Target, a muconolactone isomerase domain-containing protein from Alphaproteobacteria: MQFVIFGKFNDKYAAMSPSEQKSGIEAEWAKSREYYSRGYLRAIWLFENDEGIMSLFDAESRDHMEMLLAGYPGMQQGFVTAEIRGIEPYSGFFPELAK

Starting binder, a nanobody (VHH): EVQLLESGGGLVQPGGSLRLSCAASGRVDSNWDVAWFRQAPGKERELVSEIDGDGDITYADSVKGRFTISRDNSKNTLYLQMNSLKPEDTAVYYCNAERYFNFRRLDYWGQGTLVTVSS

Computed backbone of the complex, before any changes:
């Protein structure tokens, strides 16, 4: 199943010291590299104007996607806010196969 | 955009002193990590000294007690006072400013200034 994650650093992050902010970003990047290597994280983009990130995940279920998201240090420490949206294939390229 | 401009390099005898300056454009404030690096011919670039965004100072072991990093936020300028210079200190010295913010790493480098310590 595919999911889009919208993530953003929140007010708790903004109140962290410069070195805590650096460590927080590095920890998020390390988890993203891990999930990429395991085939869960497929792509990630930054929004313009510091509006956060959008990432594409493959997971077994919504419950599995929530567990993967909870593995991020920013989620565990409360300095990242995230939204999960399930997505389906676009039918317009192959309309005879759409269900 | 950030621009970094080093000055103060030159030719000096062993045991001499130099003071390097790095003028930064106005985006670099006390929250940024600022540093001096150096690169000798045929060697990798190495950290000489850093003031991190929390104000903590680090020195490479090879320069401790001889070099002093300082920062003047009112002039937006980073300094390196180099005393008791040795031929091994011969390198191009680079100013660096770095900031991690909003899932990004901002990382800027000056063009470098040459220091030659020669007997």
């Amino acid at each position: 199943m595919q999911f889009v994650i919208f993530g953003k650093f929140n007010d708790k992050y903004a109140a962290m010291s410069p070195s805590e902010q650096k460590s927080g970003i590095e920890a998020e990047w390390a988890k993203s590299r891990e999930y990429y290597s395991r085939g869960y994280l497929r792509a990630i983009w930054l929004f313009e104007n510091d509006e956060g990130i959008m990432s594409l995940f493959d997971a077994e279920s919504r419950d599995h996607m929530e567990m993967l998201l909870a593995g991020y240090p920013g989620m565990q420490q409360g300095f990242v806010t995230a939204e999960i949206r399930g997505i389906e294939p676009y039918s317009g390229f192959f309309p005879e196969l759409a269900k | 955009e950030v621009q970094l401009l080093e000055s103060g390099g030159g030719l000096v005898q062993p045991g001499g002193s130099l003071r390097l300056s790095c003028a930064a454009s106005g985006r670099v404030d006390s929250n940024w990590d600022v540093a001096w690096f150096r690169q000798a011919p045929g060697k990798e670039r190495e950290l000489v000294s850093e003031i991190d965004g929390d104000g903590d100072i680090t020195y490479a072991d090879s320069v401790k007690g001889r070099f002093t990093i300082s920062r003047d936020n009112s002039k937006n300028t980073l300094y390196l006072q180099m005393n008791s210079l040795k031929p091994e200190d011969t390198a191009v010295y680079y100013c660096n400013a770095e900031r991690y913010f909003n899932f990004r790493r901002l990382d800027y480098w000056g063009q470098g200034t040459l220091v030659t310590v020669s007997s």

Residues are numbered sequentially along each chain, not by an antibody scheme. All structures and outcomes here are computed predictions, and none is a laboratory measurement.

The site includes a helical stretch of the target from P18 to W29, strand residues such as F9, L46 and I53, and the loop residues F47 and D50. The binder's CDR1 and CDR2 meet the target around P18 and S19, while CDR3 reaches across the helix to the strands and loop. The binder's D33 and E98 form salt bridges with target K22, and its R99 hydrogen-bonds to target Q21. Each candidate is made from, and compared with, the best design so far, called the template.

## Candidate 1: Y100W

Y100W enlarges an aromatic residue in CDR3 that rests against K22, I25, E26 and W29 of the target helix. The modelled interface is essentially unchanged, and the template stays. Tryptophan touches the same residues as tyrosine, which suggests that the larger ring fits but adds little.

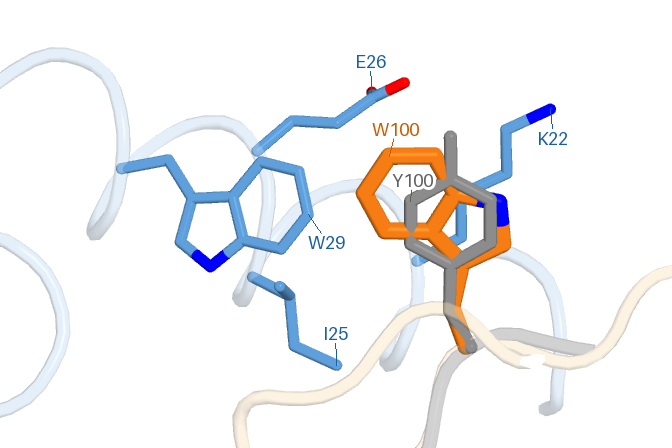
Y100W beside target K22, I25, E26 and W29, with the old side chain in gray, the new one in orange and target residues in blue. Only one of the repeated predictions is pictured each time, with dashes for its possible hydrogen bonds; the text goes by what most predictions agree on, which may be fewer bonds.

## Candidate 2: R104Y

R104Y replaces a CDR3 arginine that lies against target L46, hydrogen-bonds to the backbone of F47 and forms a salt bridge with D50. The modelled interface deteriorates sharply, and the edit is dropped. The binder can no longer be placed reliably. Tyrosine lacks a positive charge, so losing the pairing with target D50 is a likely cause.

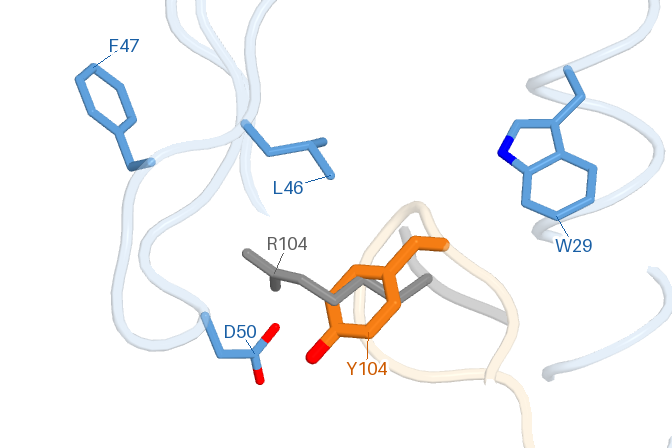
R104Y with target W29, L46, F47 and D50.

## Candidate 3: D54I and Y100F

In CDR2, D54I replaces an aspartate that hydrogen-bonds to the side chain and backbone of target S19. Y100F removes the hydroxyl from the ring lying on the target helix. Together they bring a severe deterioration of the modelled interface, and neither is kept. No dependable pose emerges. Isoleucine's side chain cannot form hydrogen bonds, making D54I a plausible culprit, but the pair does not separate the effects.

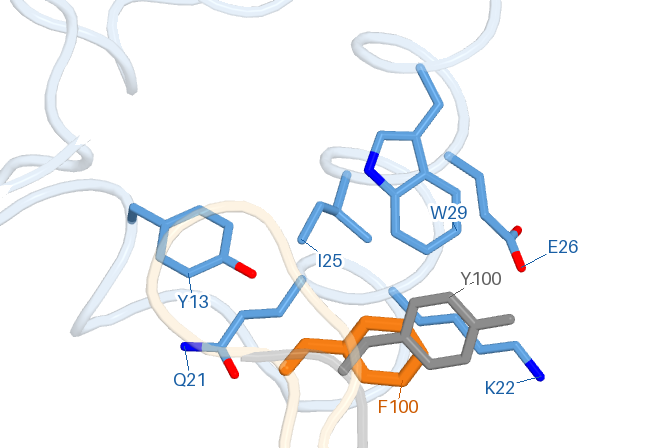
Y100F with target Y13, Q21, K22, I25, E26 and W29.

## Candidate 4: Y100R and N102R

Y100R and N102R put arginines in CDR3, replacing the tyrosine on the target helix and an asparagine that touches target D50. The modelled interface deteriorates greatly, so the template stands. The binder's position becomes uncertain. Although target E26 and D50 offer negative charges, long cationic side chains may sit poorly beside target K22 and the nearby hydrophobic surface. Either edit could be responsible.

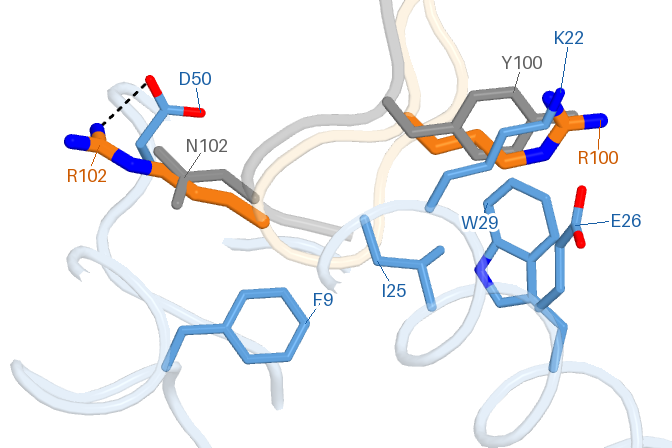
Y100R and N102R with target F9, K22, I25, E26, W29 and D50.

## Candidate 5: R104L

R104L puts an aliphatic side chain in place of the arginine that contacts target L46, F47 and D50. A steep deterioration of the modelled interface follows, and arginine stays. There is no trustworthy pose to inspect. Leucine could in principle suit target L46, but like tyrosine it lacks the guanidinium group, which appears to matter more here than hydrophobic contact.

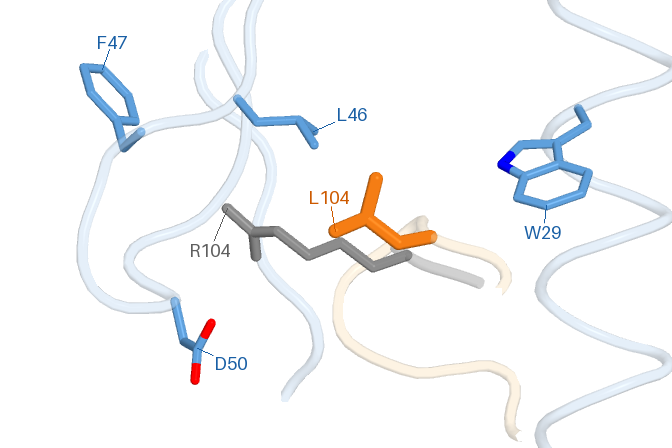
R104L with target W29, L46, F47 and D50.

## Candidate 6: Y100N and F103V

Y100N makes the residue on the target helix small and polar, while F103V shortens a CDR3 side chain that touches target K8, F9 and I53. The modelled interface deteriorates badly, and both edits are discarded. The prediction settles on no clear arrangement. Removing both rings probably leaves too little nonpolar surface against the target, though each edit's share is unknown.

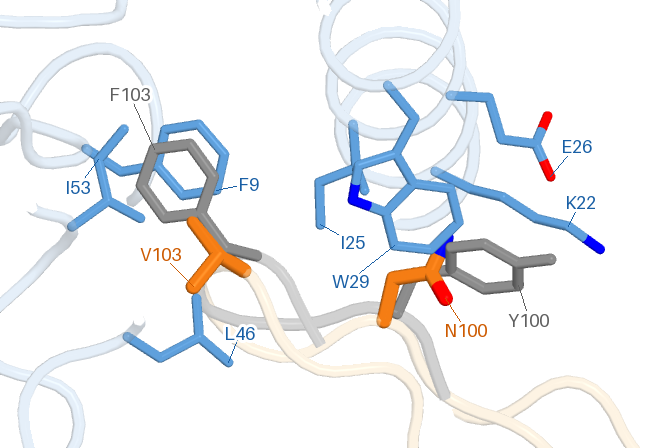
F103V and Y100N with target F9, K22, I25, E26, W29, L46 and I53.

## Candidate 7: G53Y

G53Y adds a large ring to CDR2, where glycine only grazes target P18. The modelled interface undergoes a major deterioration, and glycine is retained. With no reliable pose, the cause is uncertain. The ring may crowd the target, or the loop may need a backbone conformation that glycine adopts more readily.

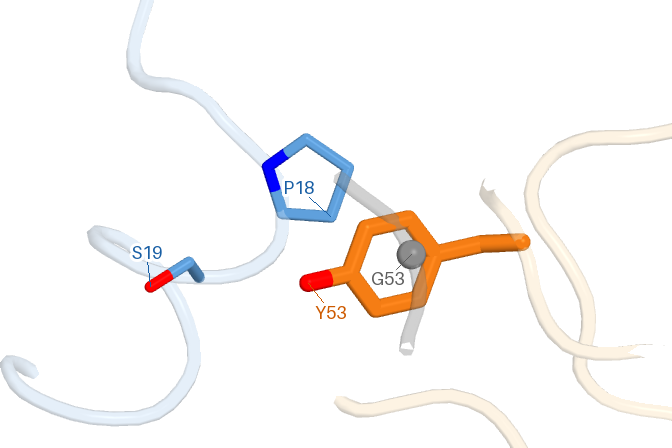
G53Y with target P18 and S19.

## Candidate 8: N31I and F101Q

N31I changes a CDR1 residue resting on target P18, and F101Q changes a CDR3 residue that brushes target Y13 and I25. The modelled interface deteriorates, so neither is carried forward. The binder's I31 still touches P18, and its Q101 gains a hydrogen bond to target D50. However, binder R99 loses its hydrogen bond to target Q21, and binder R104 loses its salt bridge with D50. Glutamine may compete with R104 for that aspartate, although N31I cannot be ruled out.

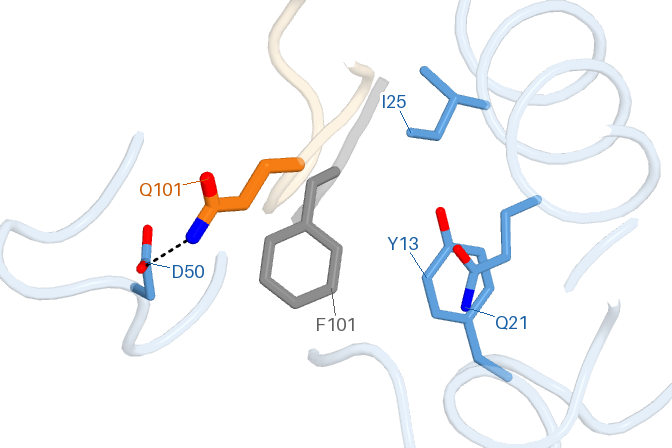
F101Q with target Y13, Q21, I25 and D50.

## Candidate 9: N102R and R105E

N102R adds a positive charge at the position touching target D50, and R105E reverses the charge of a CDR3 residue lying against target W29. For this pair the modelled interface deteriorates drastically, and the template is kept. The binder has no well-defined placement. Arginine can lie favorably along a tryptophan ring, a contact that glutamate would replace poorly. Yet N102R also appears in candidate 4, so R105E cannot take the blame alone.

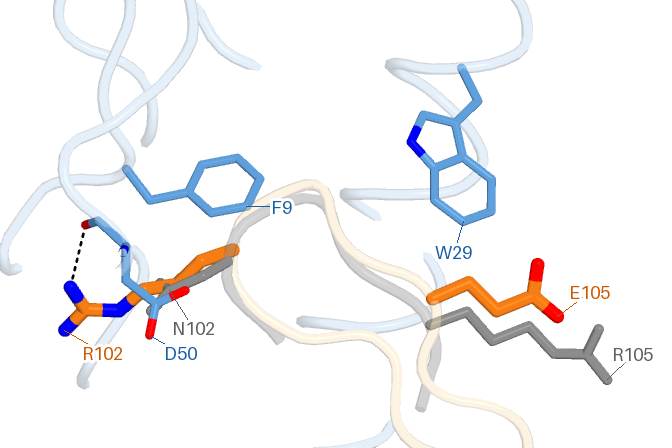
N102R and R105E with target F9, W29 and D50.

## Candidate 10: Y100I

Y100I exchanges the ring against target K22, I25, E26 and W29 for a compact, branched side chain. The modelled interface improves, and this candidate becomes the template.

Isoleucine keeps the same neighbors, and the gains appear elsewhere. Binder D54 adds a hydrogen bond to target S17, and the backbone of binder N102 forms one with target Y13. Binder F103 reaches target L46 while leaving K8. Since tyrosine and tryptophan perform alike, the smaller hydrophobic residue may help by letting the surrounding loops settle more closely.

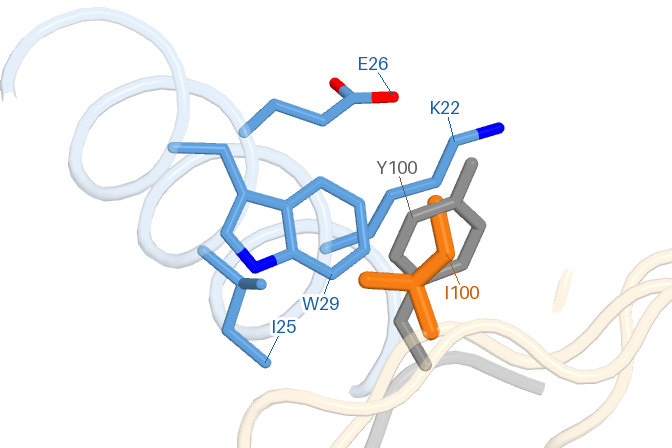
Y100I with target K22, I25, E26 and W29.

## Candidate 11: I100Y and N102Q

I100Y restores tyrosine against the target helix. N102Q lengthens the residue that touches target D50 and hydrogen-bonds through its backbone to target Y13. The modelled interface deteriorates, leaving the I100 template in place. Both new residues keep their packing partners, but the bond to Y13 disappears, as does that between binder D54 and target S17. These bonds arrived with Y100I, so the reversal could explain the result without any harm from glutamine.

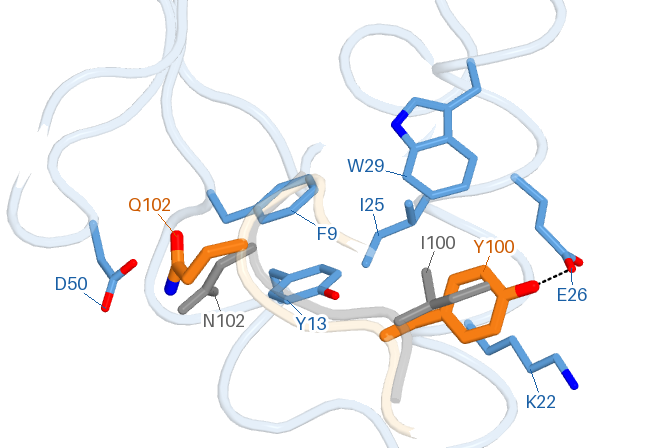
I100Y and N102Q with target F9, Y13, K22, I25, E26, W29 and D50.

## Candidate 12: D52E

D52E lengthens an acidic CDR2 side chain that makes only glancing contact with target S19. The result is a deterioration of the modelled interface, and aspartate stays. Glutamate touches S19 just as lightly, so the contacts do not explain the difference.

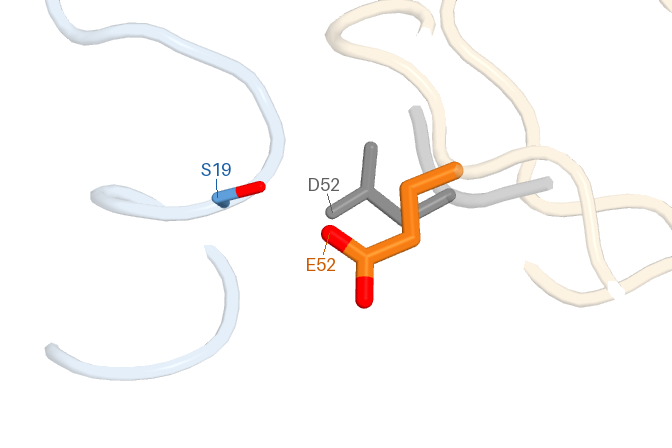
D52E with target S19.

## Candidate 13: N102M and F103L

N102M puts a flexible nonpolar side chain at the position contacting target Y13 and D50. F103L replaces the ring against target F9, L46 and I53 with an aliphatic group. With these edits the modelled interface improves, and both enter the template.

Binder M102 keeps the backbone hydrogen bond to Y13 and now nestles against target F9 and Y13 as well as D50. Binder L103 retains the ring's partners and adds target I25, while binder F101 settles against target Y13 and Q21. The pair seems to fit the hydrophobic surface between helix and strands more fully, but neither edit can be credited separately.

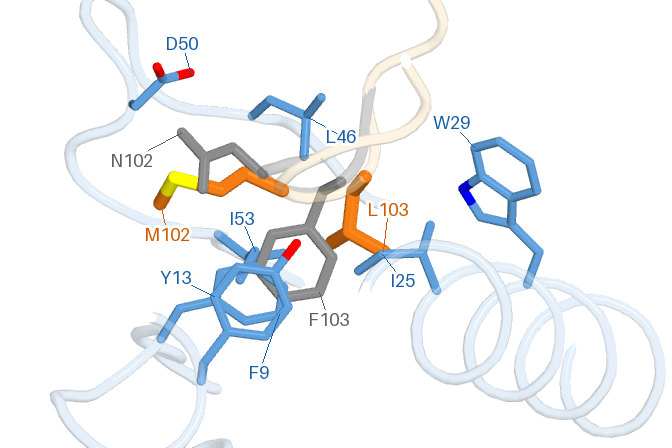
F103L and N102M with target F9, Y13, I25, W29, L46, D50 and I53.

## Candidate 14: D54T

D54T substitutes a neutral, polar residue for the aspartate that hydrogen-bonds to target S17 and S19, including the S19 backbone. The modelled interface deteriorates sharply, and the edit is rejected. No reliable pose remains. A hydroxyl probably cannot replace a carboxylate, which can accept hydrogen bonds from several donors at the start of a helix.

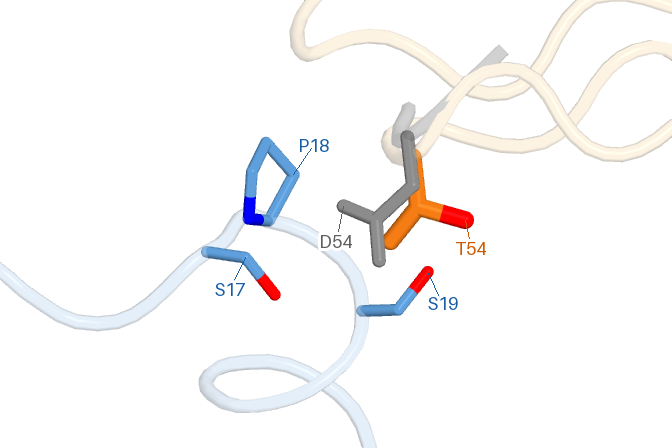
D54T laid onto the template's pose, with target S17, P18 and S19.

## Candidate 15: D54Y

D54Y places a large aromatic residue at the same position, where aspartate engages target S17 and S19. Here the deterioration of the modelled interface is severe, and the template holds. The binder cannot be positioned with confidence. Bulk may contribute, but the small threonine fares poorly too, pointing to the missing carboxylate as the shared cause.

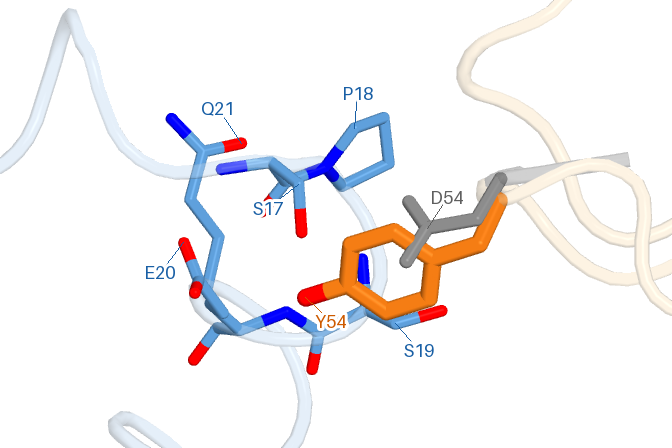
D54Y laid onto the template's pose, with target S17, P18, S19, E20 and Q21.

## Candidate 16: R104F and R105E

R104F replaces the arginine contacting target L46, F47 and D50, while R105E replaces the one against target W29. The modelled interface deteriorates greatly, and neither edit is adopted. The prediction yields no credible arrangement. Losing R104 could suffice, as candidates 2 and 5 show, so the effect of R105E remains unresolved.

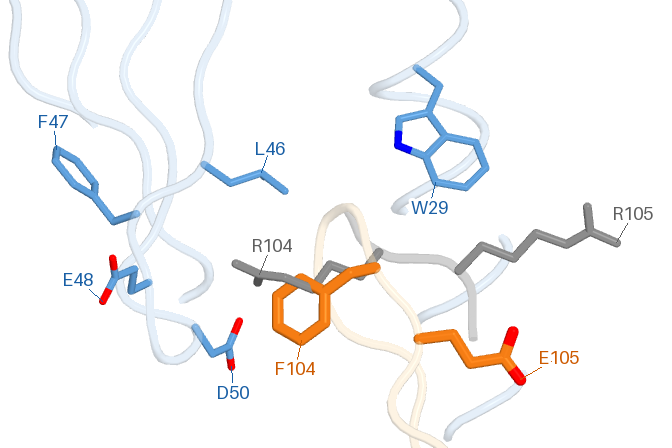
R104F and R105E with target W29, L46, F47, E48 and D50.

## The resulting design

The best design overall is candidate 13: EVQLLESGGGLVQPGGSLRLSCAASGRVDSNWDVAWFRQAPGKERELVSEIDGDGDITYADSVKGRFTISRDNSKNTLYLQMNSLKPEDTAVYYCNAERIFMLRRLDYWGQGTLVTVSS

It carries Y100I, N102M and F103L. Its modelled interface is greatly improved over the start, though the prediction is only moderately confident and actual binding is unknown.

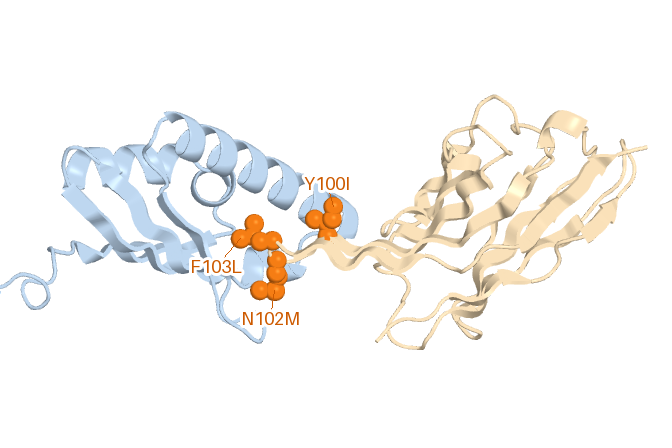
The final complex, with the target in pale blue, the binder in pale orange and the side chains that differ from the start as orange spheres.

## What this target wants

The predictions favor a hydrophobic CDR3 segment flanked by specific polar contacts. Binder position 100 does best with compact isoleucine against target K22, I25 and W29. Methionine at 102 and leucine at 103, favored as a pair, cover target F9, Y13, I25, L46 and I53, with binder F101 against target Y13 and Q21.

On either side, the predictions favor aspartate at binder position 54 for target S17 and S19, and arginine at 104 for target D50 and the F47 backbone. Binder G53 is best left small, and D52, which hydrogen-bonds to target S19 in the final model, is preferred to glutamate. The salt bridges from binder D33 and E98 to target K22 persist, as does the bond from binder R99 to target Q21, but these positions are untested.

The clearest things to avoid are neutral replacements for D54 or R104 and a bulky residue at 53. Arginine at 102, glutamate at 105 and polar residues at 100 or 101 also appear unfavorable, although that evidence comes only from paired edits.